User: Which surface of the target, an ATP-binding protein from Streptomyces, does this 80-residue minibinder cover?

Target: MATGTPMNDGADRRDAGDLEARFEGAPQDVTAARLLTDRYLDALERLAAPSEPDRRDDVLLVVTELTGNAVQYAPGPFSLRLRRTFDGVHVVVRDGNPHPPTPRPWSPADNTGSVGWHLVNALATQVSVLTGPEGKDVHVFLPW

Starting binder: MSSEGVQVEIWFSFDGVNYQIDQADIEKATELDDGEVHEVEIELPDGDTLVVNIRKRVEDDGSPYLKARVFLRRRRHRRR

Structure prediction before any mutation:
Amino acid sequence: MATGTPMNDGADRRDAGDLEARFEGAPQDVTAARLLTDRYLDALERLAAPSEPDRRDDVLLVVTELTGNAVQYAPGPFSLRLRRTFDGVHVVVRDGNPHPPTPRPWSPADNTGSVGWHLVNALATQVSVLTGPEGKDVHVFLPW
Amino acid sequence: MSSEGVQVEIWFSFDGVNYQIDQADIEKATELDDGEVHEVEIELPDGDTLVVNIRKRVEDDGSPYLKARVFLRRRRHRRR
């Protein structure tokens, strides 16, 4: 098979390099996802400096929280995508759990395991969750 | 599979306040073609308006998603 979407094109031009990665769902995959994200952000910073020093760490935090949720609540493979948008970075984690996240992003009881969502909501400009019979996509849009 | 196949929830934060987009508006936006926008207006207590543009996007692998952009539209007559 041709390389499918020859990342040729990641971003809007195929040569900007989206990050796309698939994981088996083991706990160590959270660290692996973070390391790949570090490399993506190295490339992104060379193209566009972040608006504030903390932007990089915000993206890393969100990836860690989302992939951790996938490992904890959605046994089996998950995938990670990152790409640049006009106004920031778009993070997507897809897993095989066809149910909305638990704990819910809206929960005021962040001490019941919702601490990660509290942090994600504070950093994100938007969060979307799409759930269907084959699983769930979690989208987080972050400023850069 | 617009019937039971997909449930969509969207949140955004503006000026420290979290908002959830109504399901009726999500349904309208989900039925759009790639690149099209559904606009929602939220009236704030002080008379300003949040304008929410919900754009339908479809990724190269066919995966759809919705991207919301939020703007503040101030009343022209309001003073500080």

Reply: It covers the edge and adjoining face of a beta sheet. The binder's first strand pairs with the target's edge strand, while its fifth lies across the face. All structures and binding effects here are computed, with nothing measured.

User: Does E9A push the binder's predicted affinity up or down?

Reply: Down. Binder Glu9, in the first strand, forms a salt bridge with target Arg104. Alanine keeps the backbone hydrogen bond to target Val129 but loses that charge pair, which probably contributes to the drop. The starting design remains the baseline, our best so far.

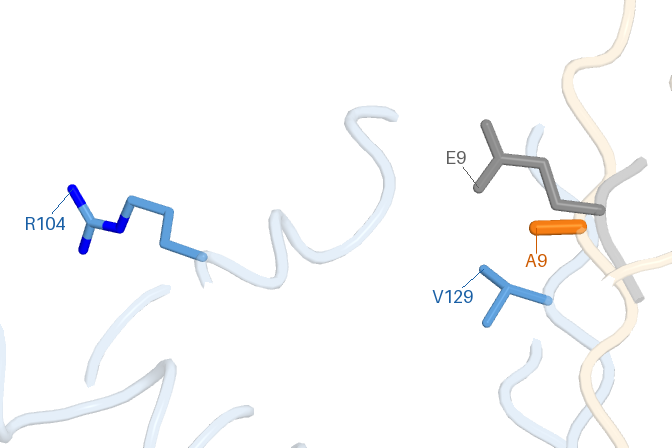
E9A beside target Arg104 and Val129, with the old side chain gray, the new one orange and target residues blue. Dashes in these pictures mark polar contacts in a single prediction; the description keeps to bonds found in a majority of the models.

User: Does Y19I cost us anything in binding?

Reply: Yes, the predicted loss is large. Binder Tyr19, in the second strand, only grazes target Trp106, yet with isoleucine the binder cannot be placed reliably. The contacts don't explain this.

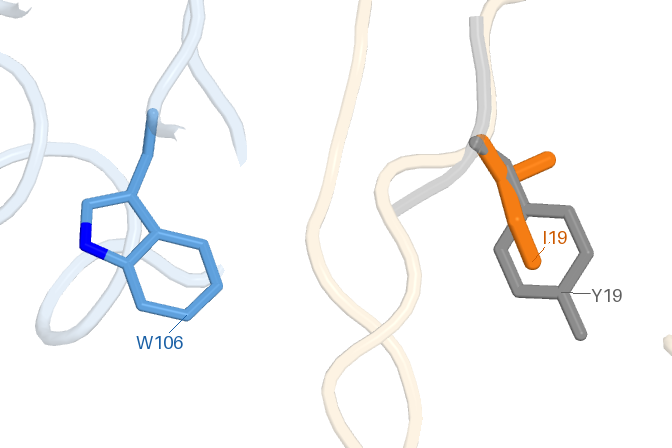
Y19I beside target Trp106.

User: True or false: with K67R, the binder is expected to bind less well than the baseline.

Reply: False; predicted binding improves, and K67R joins the baseline. In the fifth strand, both lysine and arginine pair with target Asp87 and rest against target Phe141. Arginine's broad, flat charged group may fit these neighbors better. Binder Trp11 and Ala68 also gain packing against target Asn121 and Gln126, respectively.

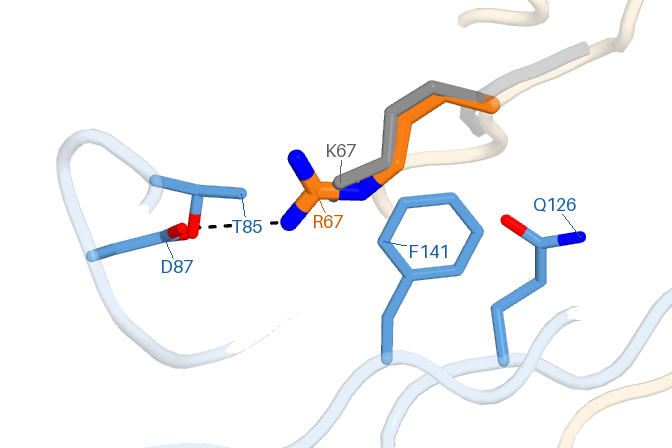
K67R near target Asp87 and Phe141.

User: Which way does W11S move affinity?

Reply: Neither way, the predictions suggest, so the baseline stays. Binder Trp11 reaches from the first strand to target Pro105, Trp106, Trp117, Asn121, Val127 and Val129. Serine gives up that packing but keeps a hydrogen bond to Asn121 and backbone pairing with Val127. The large ring appears dispensable here.

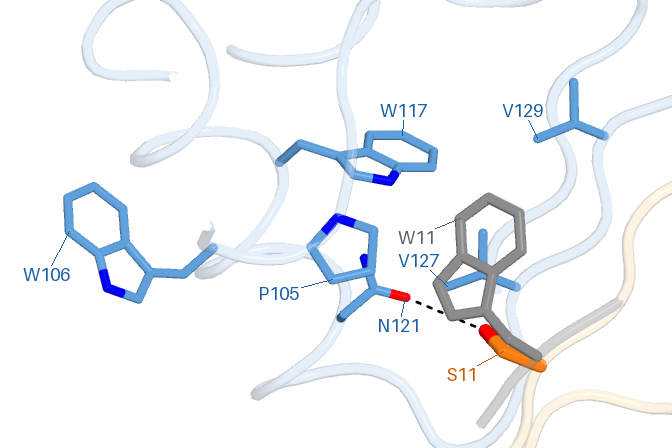
W11S among target Trp106, Asn121 and Val127.

User: Is there a binding cost to R67W?

Reply: Yes, predicted binding falls. Tryptophan lies against target Gln126 and Phe141 but cannot form the salt bridge to target Asp87. Contacts gained elsewhere apparently fail to offset the losses.

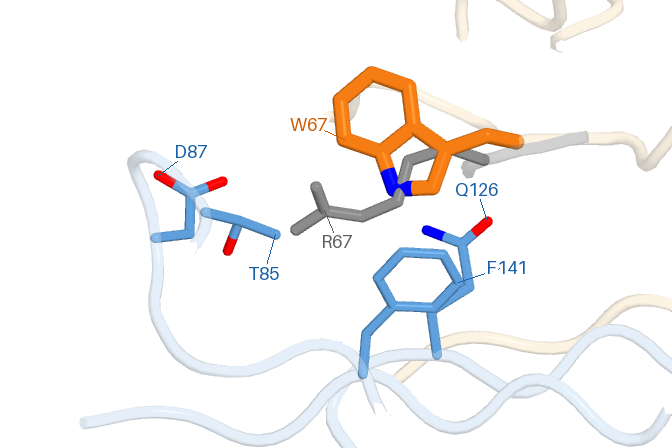
R67W near target Asp87, Gln126 and Phe141.

User: True or false: R67L weakens binding relative to the baseline.

Reply: True, as modelled. Leucine also keeps contact with target Phe141 and loses the bridge to target Asp87. Together, these steps suggest that hydrophobic contact cannot replace positive charge here.

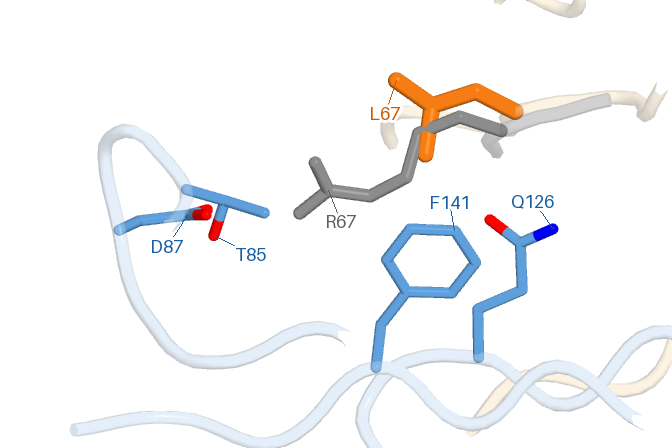
R67L beside target Asp87 and Phe141.

User: Would you expect Y65S to raise or lower affinity?

Reply: Lower it sharply, by prediction. Binder Tyr65, in the fifth strand, nestles against target His90, His139 and Phe141. With serine, no dependable bound arrangement emerges, probably because a small polar group cannot cover this aromatic patch.

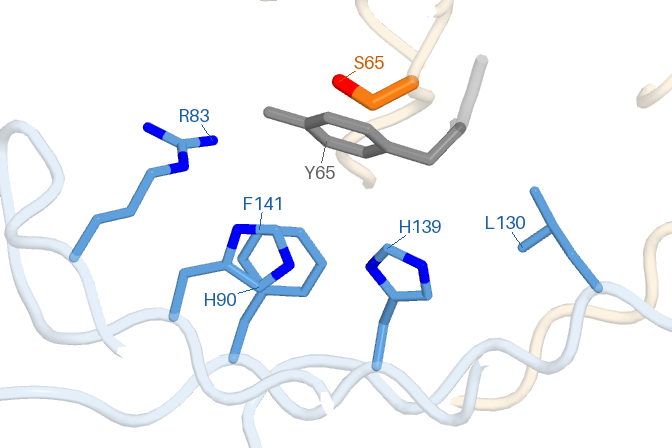
Y65S facing target His90, His139 and Phe141.

User: Do we give up any binding with S63W?

Reply: No, predicted binding holds. Binder Ser63, in the fifth strand, hydrogen-bonds to target Arg94. Tryptophan trades that bond for packing against target Arg94, Leu130, Lys136 and Asp137. The exchange seems even, and the baseline keeps serine.

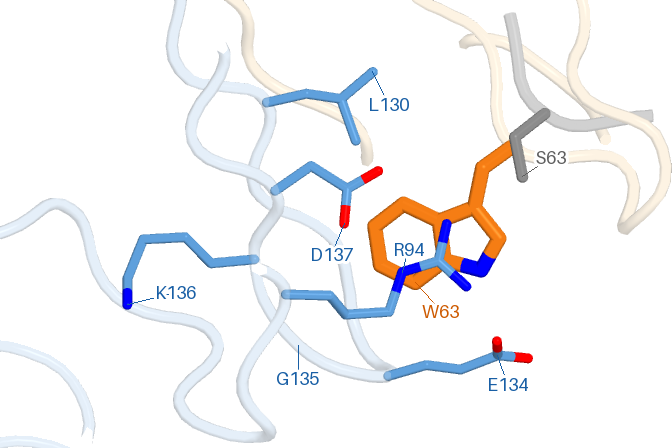
S63W near target Arg94, Leu130, Lys136 and Asp137.

User: True or false: I10Q binds less well than the baseline.

Reply: True; it is predicted to bind far less well. Binder Ile10, in the first strand, sits against target Gln126 and Ser128, while glutamine leaves the binder's placement uncertain. Isoleucine's beta-branched shape favors strands and may steady this pairing edge.

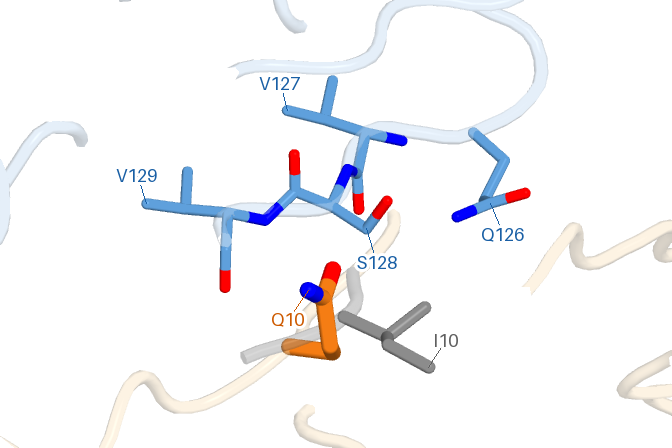
I10Q laid onto the earlier design's pose, beside target Gln126 and Ser128.

User: What is your view of W11L/R67Q: affinity up or down?

Reply: Far down in the prediction. Binder Leu11 retains only backbone pairing with target Val127, and binder Gln67 touches target Phe141 without bridging to Asp87. The lost charge fits earlier steps, but the two substitutions' effects cannot be separated.

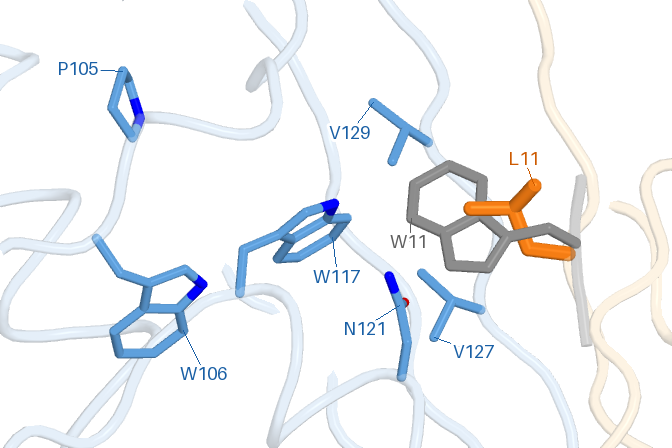
W11L among target Trp106, Val127 and Val129.

User: Does S13N/A68L cost any binding?

Reply: No, it brings a large predicted gain, and both substitutions enter the baseline. In the first strand, binder Ser13 only brushes target Asn121, whereas Asn13 pairs its backbone with target Thr125. In the fifth, binder Leu68 keeps alanine's backbone hydrogen bond and packing with target Gln126. Longer strand pairing or fuller packing may help, though neither substitution is tested alone.

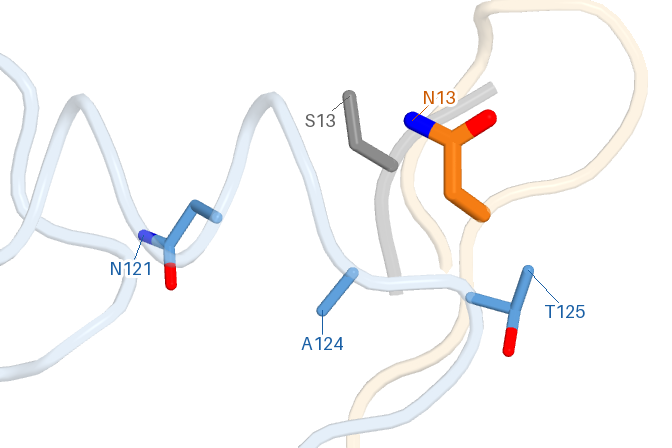
S13N near target Asn121 and Thr125.

User: True or false: L68K leaves binding weaker than the baseline's.

Reply: True; computed binding is much weaker. Lysine keeps the contacts with target Gln126 and adds a hydrogen bond to the backbone of target Thr125. However, binder Asn13 loses its pairing with Thr125, and binder Asp61 and Ser63 lose their links to target Arg94. A charge here may unsettle the wider interface.

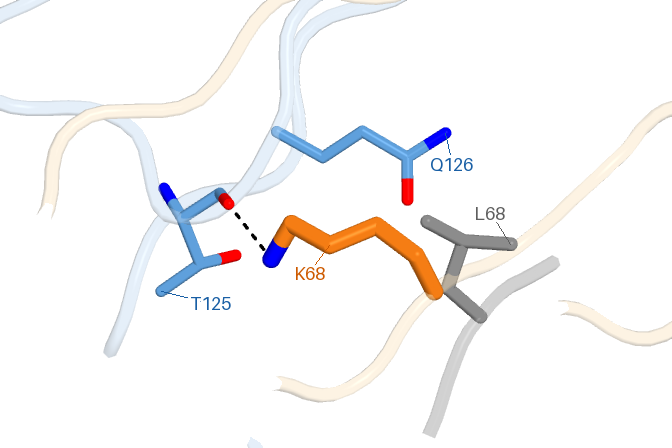
L68K beside target Thr125 and Gln126.

User: Does G5T/N13P send affinity up or down?

Reply: Steeply down, as predicted. Binder loop position 5 skims target Thr131, Gly132 and Pro133 with either residue. Binder Pro13 meets target Ala124 but loses the backbone bond to Thr125. Proline lacks the amide hydrogen used in strand pairing, making it the likelier cause, although G5T may contribute.

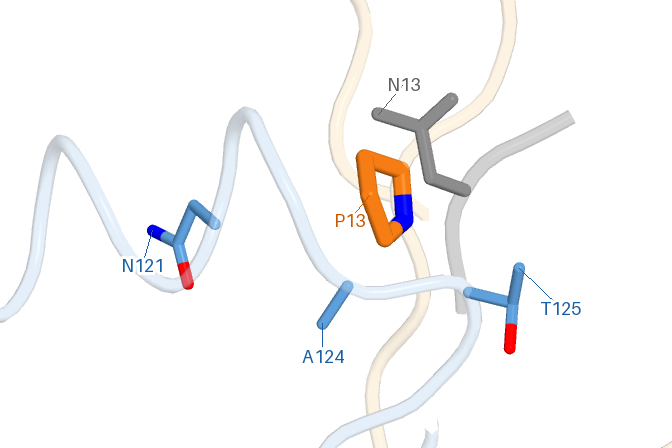
N13P near target Ala124 and Thr125.

User: Is any binding lost with P64F?

Reply: No, predicted binding increases, and P64F is carried forward. Binder Pro64, in the fifth strand, scarcely reaches target Leu130, whereas phenylalanine settles against it. Covering that hydrophobic side chain plausibly explains the gain.

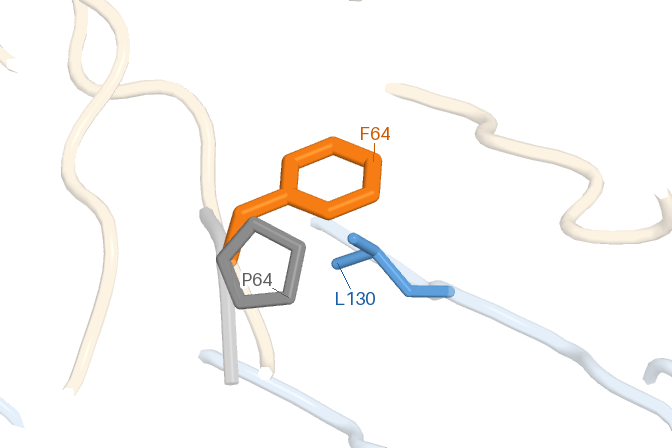
P64F beside target Leu130.

User: True or false: with I10T, binding falls short of the baseline.

Reply: False; it is expected to bind about as well, and the baseline keeps isoleucine. Threonine preserves packing against target Gln126 and adds a hydrogen bond to target Ser128. Unlike glutamine, it is beta-branched, so shape may matter more than polarity here.

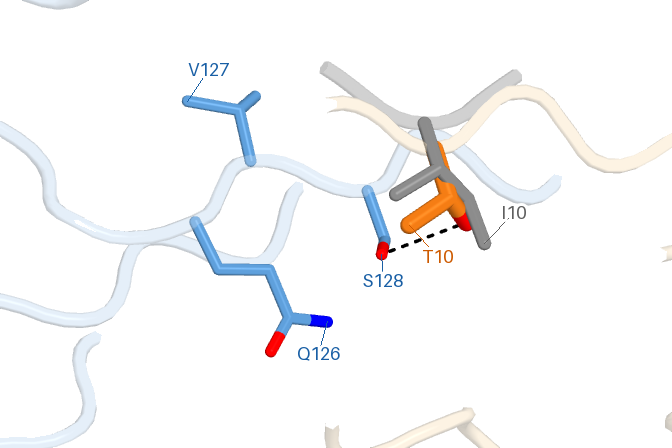
I10T beside target Gln126 and Ser128.

User: In which direction does E59V/Y65F push affinity?

Reply: Down, according to the prediction. Binder Glu59, in the fourth strand, forms salt bridges with target Arg81 and Arg83, while valine hardly reaches Arg81. Binder Phe65 retains tyrosine's packing against target His90, His139 and Phe141. The lost bridges are the likelier cause, but the missing hydroxyl could also matter.

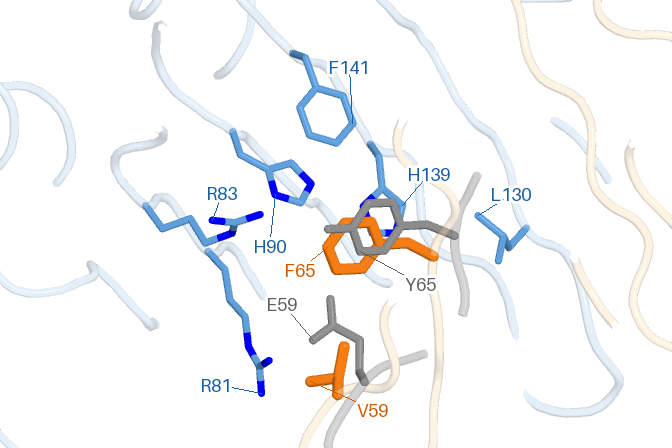
E59V/Y65F near target Arg81, Arg83, His90, His139 and Phe141.

User: Does N18G carry a binding cost?

Reply: No, modelled binding holds, and the baseline is unchanged. Binder Asn18, in the second strand, makes only glancing contact with target Asn121, and glycine makes no lasting contact. There seems to be little to lose.

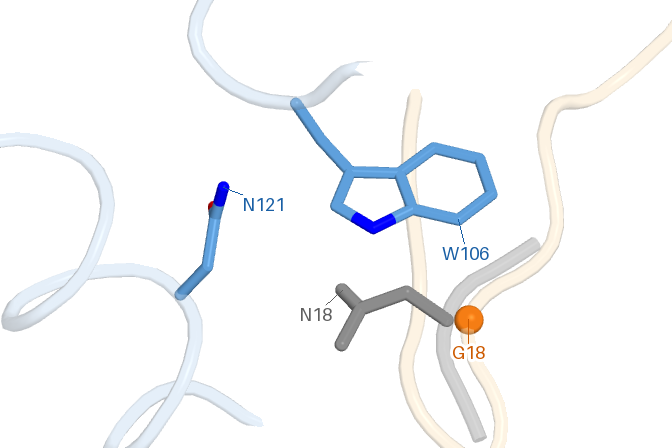
N18G near target Trp106 and Asn121.

User: Which design is best overall?

Reply: The one carrying S13N/P64F/K67R/A68L, predicted to bind far better than the start.

Its sequence: MSSEGVQVEIWFNFDGVNYQIDQADIEKATELDDGEVHEVEIELPDGDTLVVNIRKRVEDDGSFYLRLRVFLRRRRHRRR

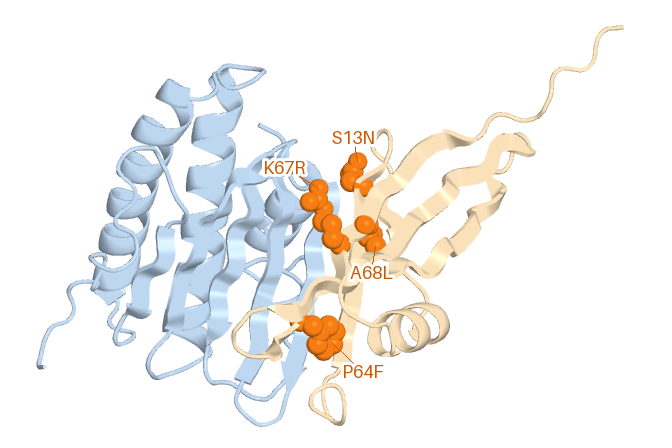
The whole final complex, with the target pale blue, the binder pale orange and side chains that differ from the start as orange spheres.

User: What does this target want from a binder?

Reply: The predictions favor backbone pairing from binder positions 7, 9, 11 and 13 to target Thr131, Val129, Val127 and Thr125. Along that binder strand, they prefer glutamate to alanine at 9 and a beta-branched residue at 10, while 11 tolerates serine. Binder Asn13 and Leu68 are favored as a pair.

Across the sheet's face, they favor binder Phe64 against target Leu130, an aromatic ring at binder 65 against target His90, His139 and Phe141, and binder Arg67 opposite target Asp87. An acidic residue at binder 59 probably suits target Arg81 and Arg83.

In the binder, they argue against removing the charge at 67, shrinking 65 to serine, placing lysine at 68 or isoleucine at 19, and probably against interrupting the paired strand with proline.